The target is a histidine phosphatase family protein from Streptomyces.

Target sequence: MTIRLTLLCAAAPTERDVRFGGDTPLDERALGQVRGVAGSLPAAACLTAPSQRCRQTAEALGREPVVEEPKLRDMDMGRWQGRTLDEVAAGDGAGLAQWMSDPEAAPHGGESVAQLCARIAAWMDGLPDDAGRVVAVVEQAVARAALLHALGAPRQSFWRIDVPPLSAVQLTGRSGRWNLRIAPVGSGESL

Starting minibinder: MSRRERLERFARRVAKLLKKENISLEEARRLFRAYLRAFRFFVDFDPPEEEEELLREFEKLFR

Folding the sequences together gives this model.
């Protein structure tokens, strides 16, 4: 049996703070964008990370049931939670630089990149072989971690993966082995 | 505030911060790149071109 896992990065509001752990509610423009892509996703069970923007994205997809999955929660940013990038750079610039260079570092007291990667890898490999098709709405950090696990990439590659809102990471897996599928060009998108 | 305006504002604040740290230009450049990559964690931008543009501006402010 092959697991087909689609990780959809949650929509973002029109005005998005540069803030660790920001969870601003989606506006109507963002919800409209979700509805516009809903038909492009596989017919599948829908999971959501617990954040407000993930839950709102999952609900706007129009799927039932939608099941919250705590193991897919965003990276724990510890004492940086709620602070802007400017504030952290000014108050803990050495910590910020360490976080960017060392995947084991948790200068904020939350999760390191390595800890996030381990949590997401364990979740992926713990999926039953008969899970079939799964769509999970997640934050971009979780999608990065999943991709690293699927490819066996060094954790420093975390910062080399761009996951825009409403982009999808498509993976196929069985017994702990994962492949990335890159979607064909011309899926109705204008250039 | 636009994406580009936020990026430029952030870059100027970082340049002022790092100038006070009594560090070499090479170390300051390394930290500046790290902070720009952290910014990209939140806001998508074209890193090859915009990073180099901002780095050149940073060096002018740092020197």
């Amino acid at each position: 049996m092959t697991i087909r896992l689609t990780l959809l990065c949650a929509a973002a509001p029109t005005e998005r703070d540069v803030r660790f752990g920001g969870d601003t509610p989606l506006d109507e423009r963002a919800l409209g964008q979700v509805r516009g892509v809903a038909g492009s996703l596989p017919a599948a069970a829908c999971l959501t990370a617990p954040s407000q923007r993930c839950r709102q994205t999952a609900e706007a997809l129009g799927r039932e049931p939608v099941v919250e999955e705590p193991k897919l929660r965003d990276m724990d940013m510890g004492r940086w939670q709620g602070r802007t990038l400017d504030e952290v750079a000014a108050g803990d610039g050495a910590g910020l630089a360490q976080w960017m260079s060392d995947p084991e570092a948790a200068p904020h007291g939350g999760e390191s990149v390595a800890q996030l990667c381990a949590r997401i890898a364990a979740w992926m490999d713990g999926l039953p072989d008969d899970a079939g098709r799964v769509v999970a709405v997640v934050e971009q950090a979780v999608a990065r971690a999943a991709l690293l696990h699927a490819l066996g990439a060094p954790r420093q590659s975390f910062w080399r993966i761009d996951v825009p809102p409403l982009s999808a990471v498509q993976l196929t897996g069985r017994s702990g082995r994962w492949n990335l599928r890159i979607a064909p060009v011309g899926s109705g998108e204008s250039l | 505030m636009s994406r580009r305006e936020r990026l430029e504002r952030f870059a100027r604040r970082v340049a002022k911060l790092l100038k006070k740290e009594n560090i070499s230009l090479e170390e300051a450049r390394r930290l500046f790149r790290a902070y720009l990559r952290a910014f990209r964690f939140f806001v998508d931008f074209d890193p090859p071109e915009e990073e180099e543009e901002l780095l050149r501006e940073f060096e002018k402010l740092f020197r």

All structures and binding effects described here come from computer predictions, not from laboratory measurements.

## Round 1

The binder swaps are E8->R, F42->L and V43->Q. E8 has no steady contact, F42 rests against target V18, R19, F20 and L85, and V43 grazes V18. The trio comes out ahead in the prediction and becomes the parent sequence. L42 holds V18, F20 and L85, Q43 leans on V18, and R8 stays free. Leucine may suit this greasy patch better, but no swap is isolated.

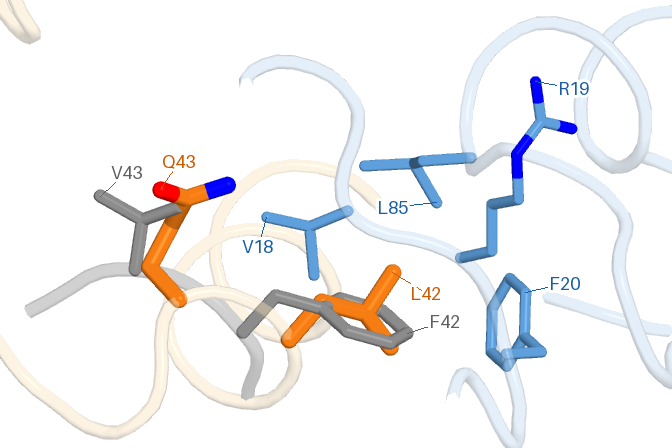
F42->L and V43->Q near target V18, R19, F20 and L85, with old side chains gray, new ones orange and target residues blue. Only one of the repeated predictions is pictured each time, with dashes for its possible hydrogen bonds; only those that persist from model to model count as bonds in the text.

## Round 2

R13->K alters a first-helix residue that lies against target D86 and forms a salt bridge with it. Lysine is expected to enhance affinity and is kept. The bridge survives with less packing, which doesn't explain the gain.

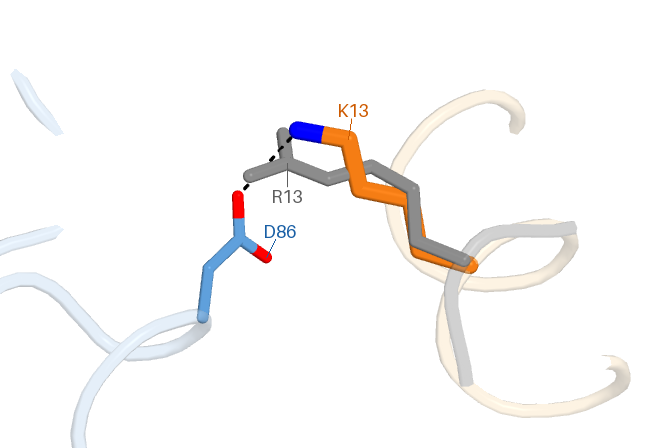
R13->K beside target D86.

## Round 3

R30->K and Q43->H both fall in the second helix. R30 brushes target A97, while Q43 touches V18 and hydrogen bonds through backbone with R16. The pair is predicted to bind more weakly. K30 makes no lasting contact, and H43 keeps V18 but loses the hydrogen bond. Binder F39 and L42 slip off V18, suggesting a looser fit on this target loop.

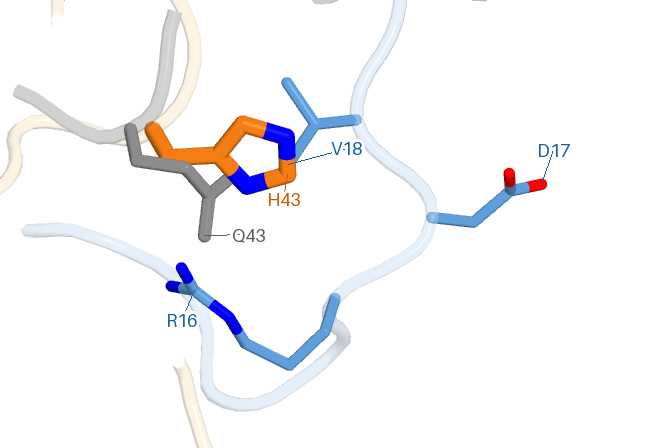
Q43->H with target R16, D17 and V18.

## Round 4

Next come A34->L, R37->Q and D46->N. A34 sits on target A97 and M100, R37 on M100, and D46 has no stable partner. Predicted binding is about unchanged, so the parent sequence stays. L34 and Q37 keep those contacts, Q37 adds a hydrogen bond to the W159 backbone, and N46 remains free. An extra bond need not bring a net gain.

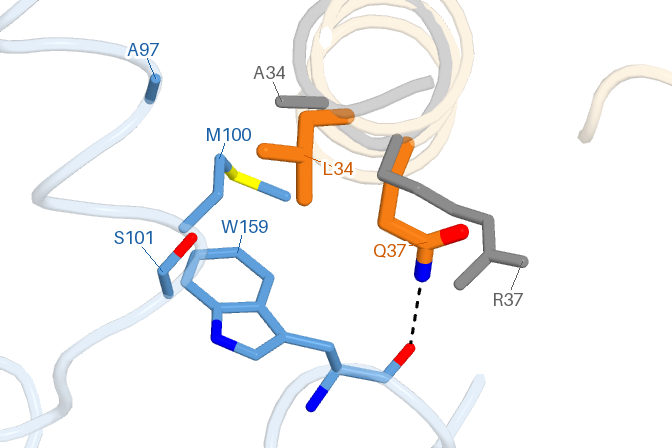
A34->L and R37->Q near target A97, M100 and W159.

## Round 5

This round combines A38->I, F39->M and F45->Y. A38 touches target L85 and L96, F39 touches V18 and L85, and F45 has no steady contact. The result is roughly a tie in the prediction and isn't kept. I38 reaches F20, L85, W99 and M100, but M39 loses V18 and binder Y35 leaves G93. Gains and losses may cancel.

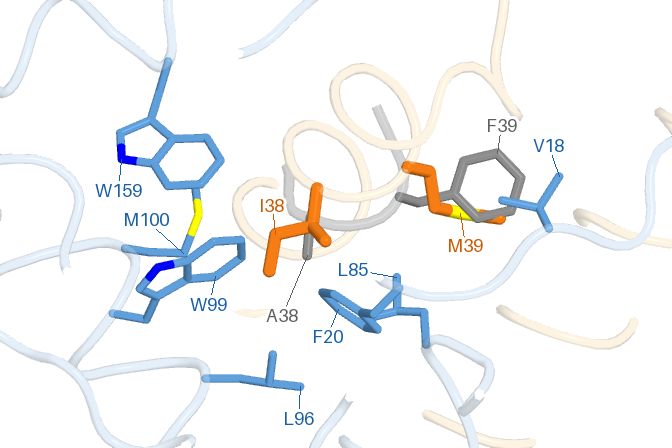
A38->I and F39->M among target V18, F20, L85, L96, W99 and M100.

## Round 6

The swaps are F41->E, L42->F and D44->N. F41 fills a pocket of target W99, Q140, A141, R144, F158 and W159, with a backbone hydrogen bond to Q140. L42 covers V18, R19, F20 and L85, while D44 pairs with R16 and touches Q140 and P165. The design comes out far behind in the prediction, and no reliable binding position emerges. Burying a charge among aromatic rings is the likeliest culprit.

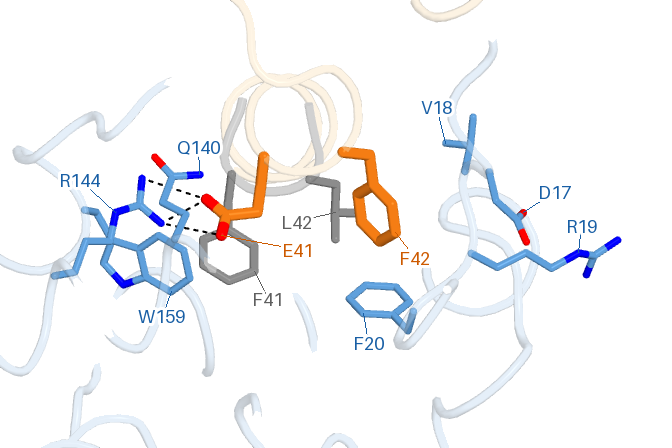
F41->E and L42->F with target V18, F20, Q140, R144 and W159.

## Round 7

Here R3->W, F41->S and Q43->Y go together. R3 lies near the like-charged target R16, F41 occupies the aromatic pocket, and Q43 contacts R16 and V18. They are expected to reduce affinity sharply. W3 finds no partner and Y43 preserves the old contacts. S41 hydrogen bonds with Q140 and R144 but leaves the pocket unfilled, probably the main cost.

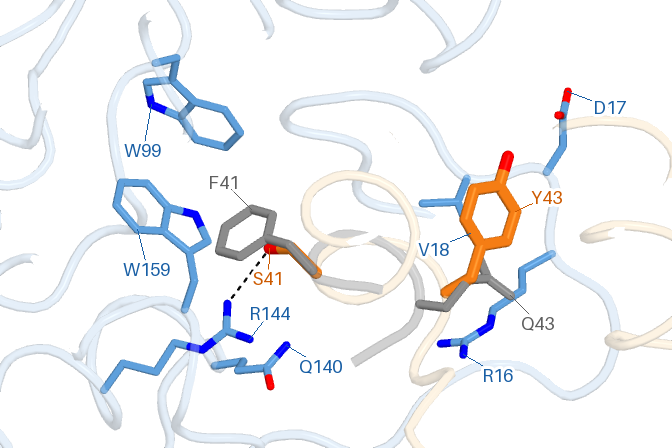
F41->S and Q43->Y near target R16, V18, W99, Q140 and R144.

## Round 8

F10->Y, L17->M and L42->M change residues resting on target L85 and D86, on A90, and on the V18 patch, respectively. This variant is predicted to bind much more weakly. Y10 and M42 keep their partners, M17 shifts to A89, and binder Q43 loses its bond with R16. Such modest changes don't account for the size of the drop.

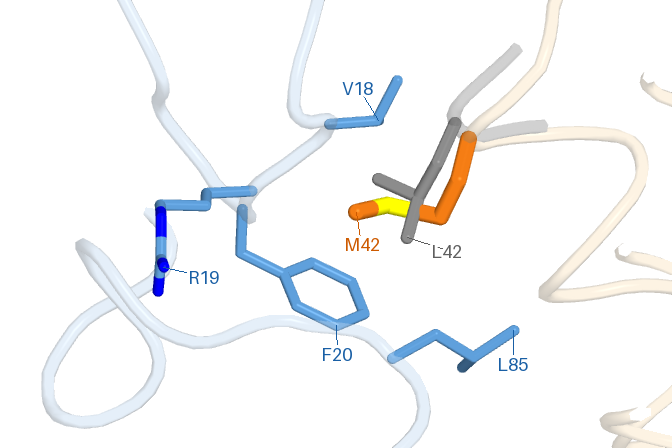
L42->M against target V18, R19, F20 and L85.

## Round 9

R3->D reverses the charge near target R16, and L42->Y replaces the leucine on V18, R19, F20 and L85. The pair falls far behind in the prediction, with no trustworthy placement of the binder. Since phenylalanine can sit at 42, tyrosine's hydroxyl may be the trouble, though D3 could contribute.

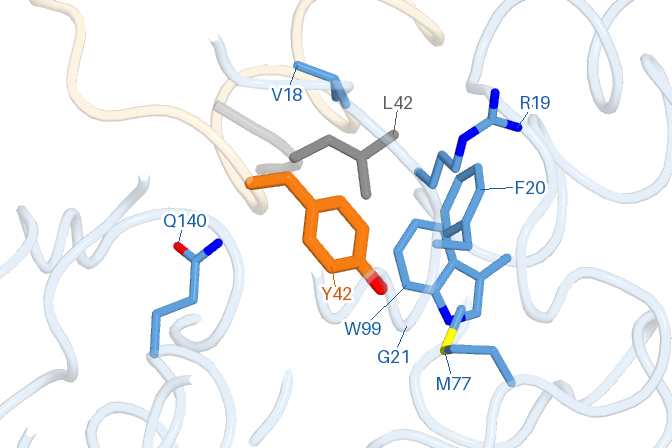
L42->Y near target V18, R19, F20 and M77.

## Round 10

The swaps are R37->L, F39->Y and F41->L. R37 touches target M100, F39 touches V18 and L85, and F41 sits in the pocket. A large reduction in affinity is expected. L37 moves to W159, Y39 keeps its partners, and L41 retains most pocket contacts but stops packing against Q140. Leucine may fill the space less well than a flat ring, though all three swaps are suspects.

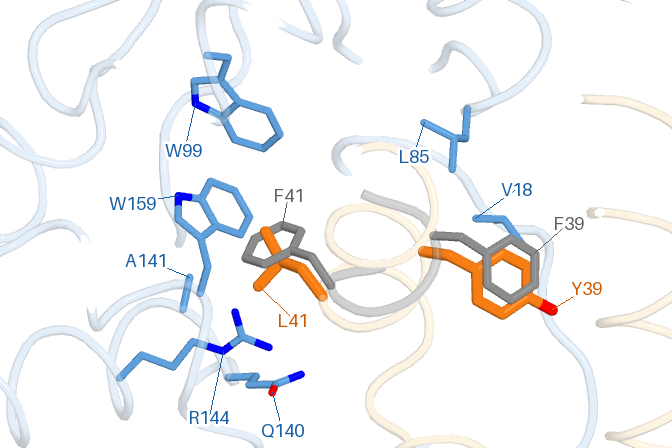
F41->L and F39->Y with target V18, L85, W99, Q140 and W159.

## Round 11

F41->W and L42->F enlarge the residues in the pocket and on the V18 patch, and D44->S removes the salt bridge with target R16. The design is predicted to bind more weakly. Both rings keep the old partners, but S44 only skims the target, and binder F39 and Q43 lose V18. The added bulk may nudge the helix off that loop.

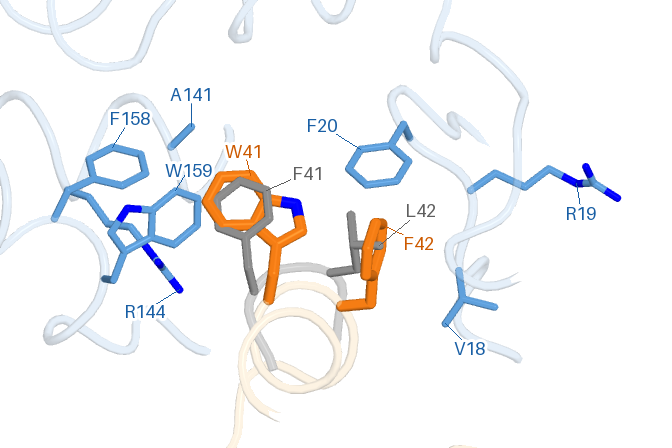
F41->W and L42->F among target V18, F20, R144, F158 and W159.

## Round 12

R40->N, D44->G and D46->N remove charges from the second helix and the following loop. R40 pairs with target D162, D44 pairs with R16 and touches Q140 and P165, and D46 is free. The set is expected to enhance affinity and becomes the parent sequence. Both salt bridges go, but N46 now lies against D162 and hydrogen bonds with it. N46 found no partner in round 4, so glycine's flexibility or the departure of R40 may let it reach.

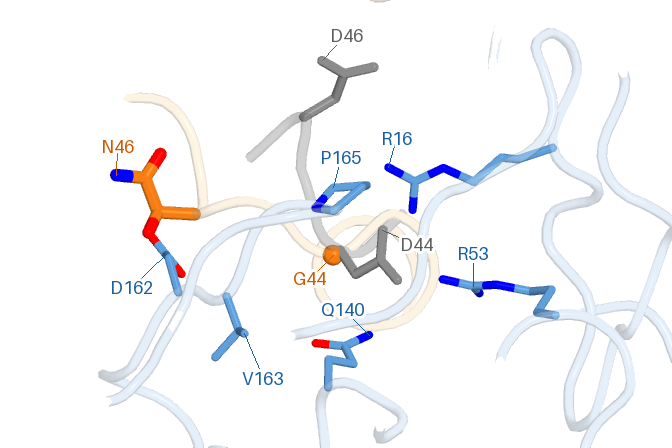
D44->G and D46->N near target R16, Q140, D162 and P165.

## Round 13

This round tries F10->L, L17->F and F41->M. F10 touches target L85, L17 touches A89 and A90, and F41 holds the pocket. Much weaker binding is predicted. L10 trades L85 for D86, F17 keeps only A90, and M41 gains M100 but loses Q140, backbone bond included. A flexible chain may anchor less well than the ring, although the first-helix changes could also matter.

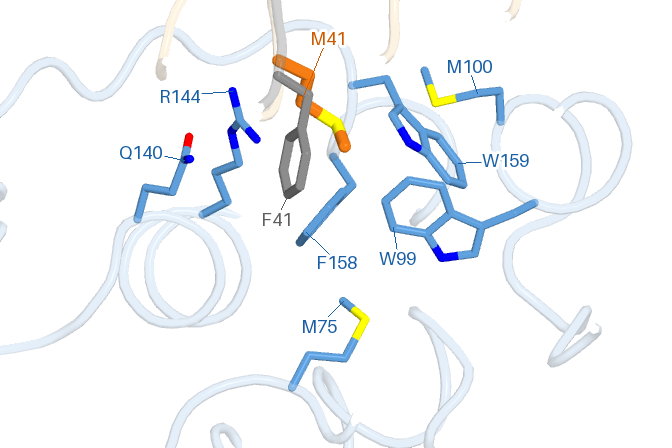
F41->M among target W99, M100, Q140, R144, F158 and W159.

## Round 14

L31->F changes a residue that grazes target G93 and A97, and L42->K changes the one on the V18 patch. The variant comes out far behind in the prediction and has no dependable docked arrangement. Lysine plausibly clashes with a greasy patch bordered by the positive R19.

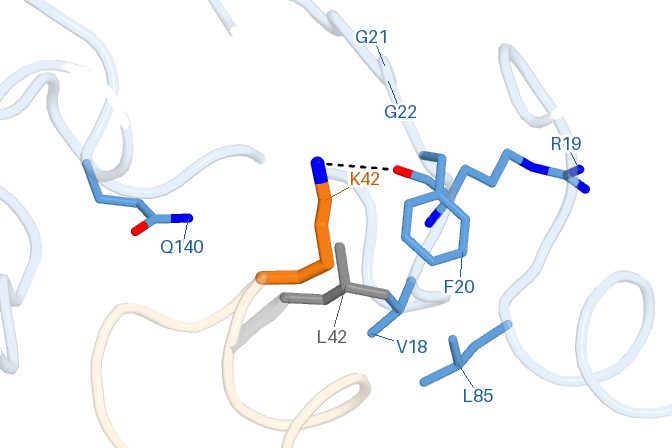
L42->K near target V18, R19, F20 and L85.

## Round 15

I23->Y and N46->R are both in binder loops. I23 has no steady contact, while N46 hydrogen bonds with target D162. The pair is predicted to bind more tightly and is carried forward. R46 keeps the backbone bond, adds a salt bridge with D162 and reaches R160. Y23 stays free, so the new charge pair is the likelier cause.

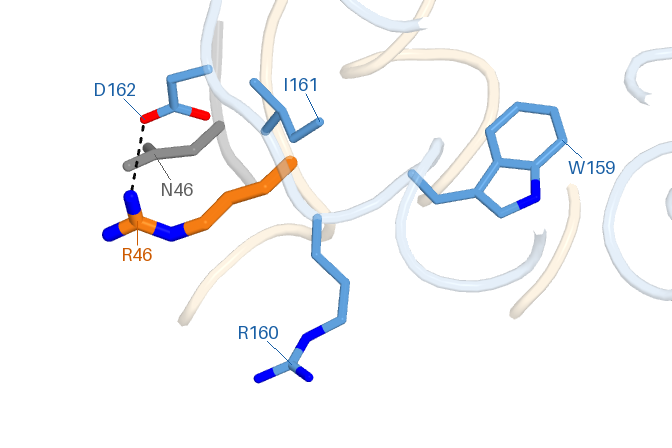
N46->R beside target R160, I161 and D162.

## Round 16

The swaps are K13->R, R37->E and F39->Y. K13 pairs with target D86, R37 brushes M100, and F39 rests on V18 and L85. Together they are expected to reduce affinity greatly. All three keep their partners, but binder A34 loses A97 and M100, and A38 loses L96. The second helix may be sitting less snugly on the target.

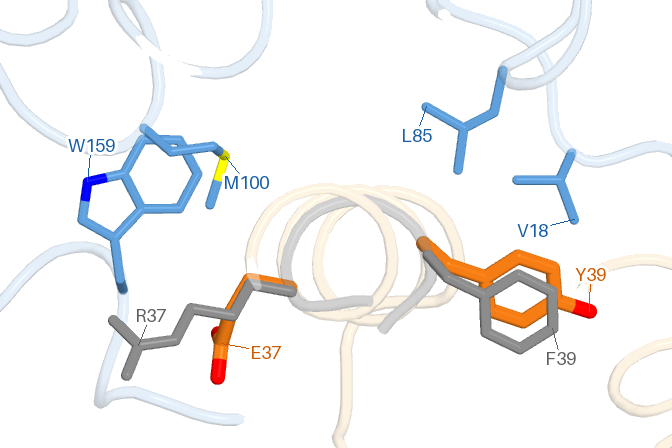
F39->Y and R37->E with target V18, L85, M100 and W159.

## Round 17

R37->Q is tested alone, at a position with only light contact to target M100. It lands far behind in the prediction. Q37 packs more against M100, yet binder L17 loses A89, L42 loses L85 and Q43 loses V18. The same swap was part of the tie in round 4, so its effect seems to depend on the surrounding sequence, and local contacts don't explain it.

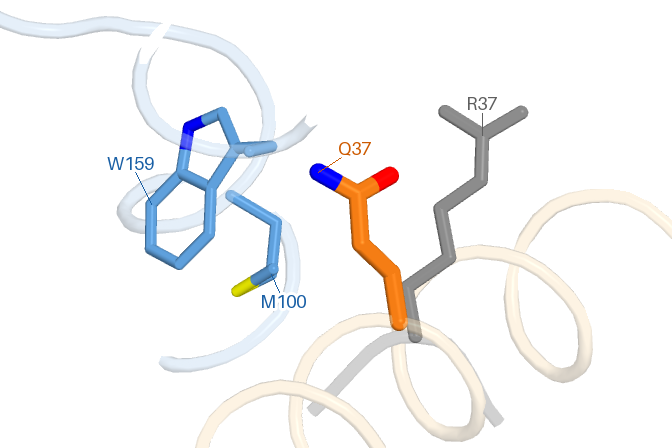
R37->Q near target M100 and W159.

## Round 18

K13->R, also alone, changes the lysine that touches and pairs with target D86. Arginine comes out ahead in the prediction and is kept, with the salt bridge intact. This reverses round 2, so neither positive residue is consistently preferred. It also points to the swaps at 37 and 39 as the problem in round 16.

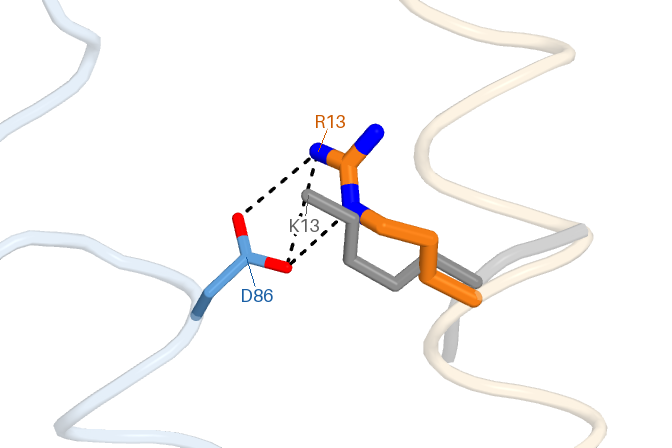
K13->R beside target D86.

## The best design and what the target wants

Round 18 gives the best design, predicted to bind far more tightly than the start, with a confidently modelled interface. Its net changes are E8->R, I23->Y, R40->N, F42->L, V43->Q, D44->G and D46->R.

Final sequence: MSRRERLRRFARRVAKLLKKENYSLEEARRLFRAYLRAFNFLQGFRPPEEEEELLREFEKLFR

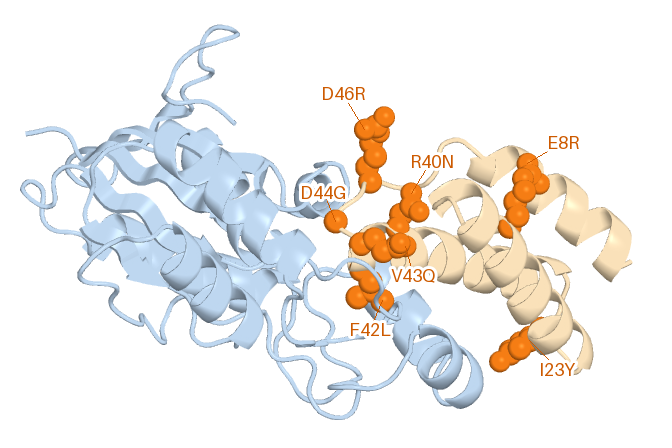
The final complex, with the target pale blue, the binder pale orange and side chains that differ from the start as orange spheres.

The predictions favor a hydrophobic center: binder F41 in the pocket around target W99, F158 and W159, with L42 on V18, R19, F20 and L85. Every design replacing F41 falls behind, least with tryptophan, as do those with methionine, tyrosine or lysine at 42, though always alongside other swaps. Binder F10, L17, A34, Y35, A38 and F39 extend the packing, mainly over the target's helices from L85 to M100.

Around that center, the predictions favor positive residues at binder 13 and 46, facing target D86 and D162, and a glycine at 44, whose backbone bonds with target R144 and V163. They also favor keeping R37 despite its light contact. They argue against charged or small polar residues at 41 and 42, and more tentatively against tyrosine at 39.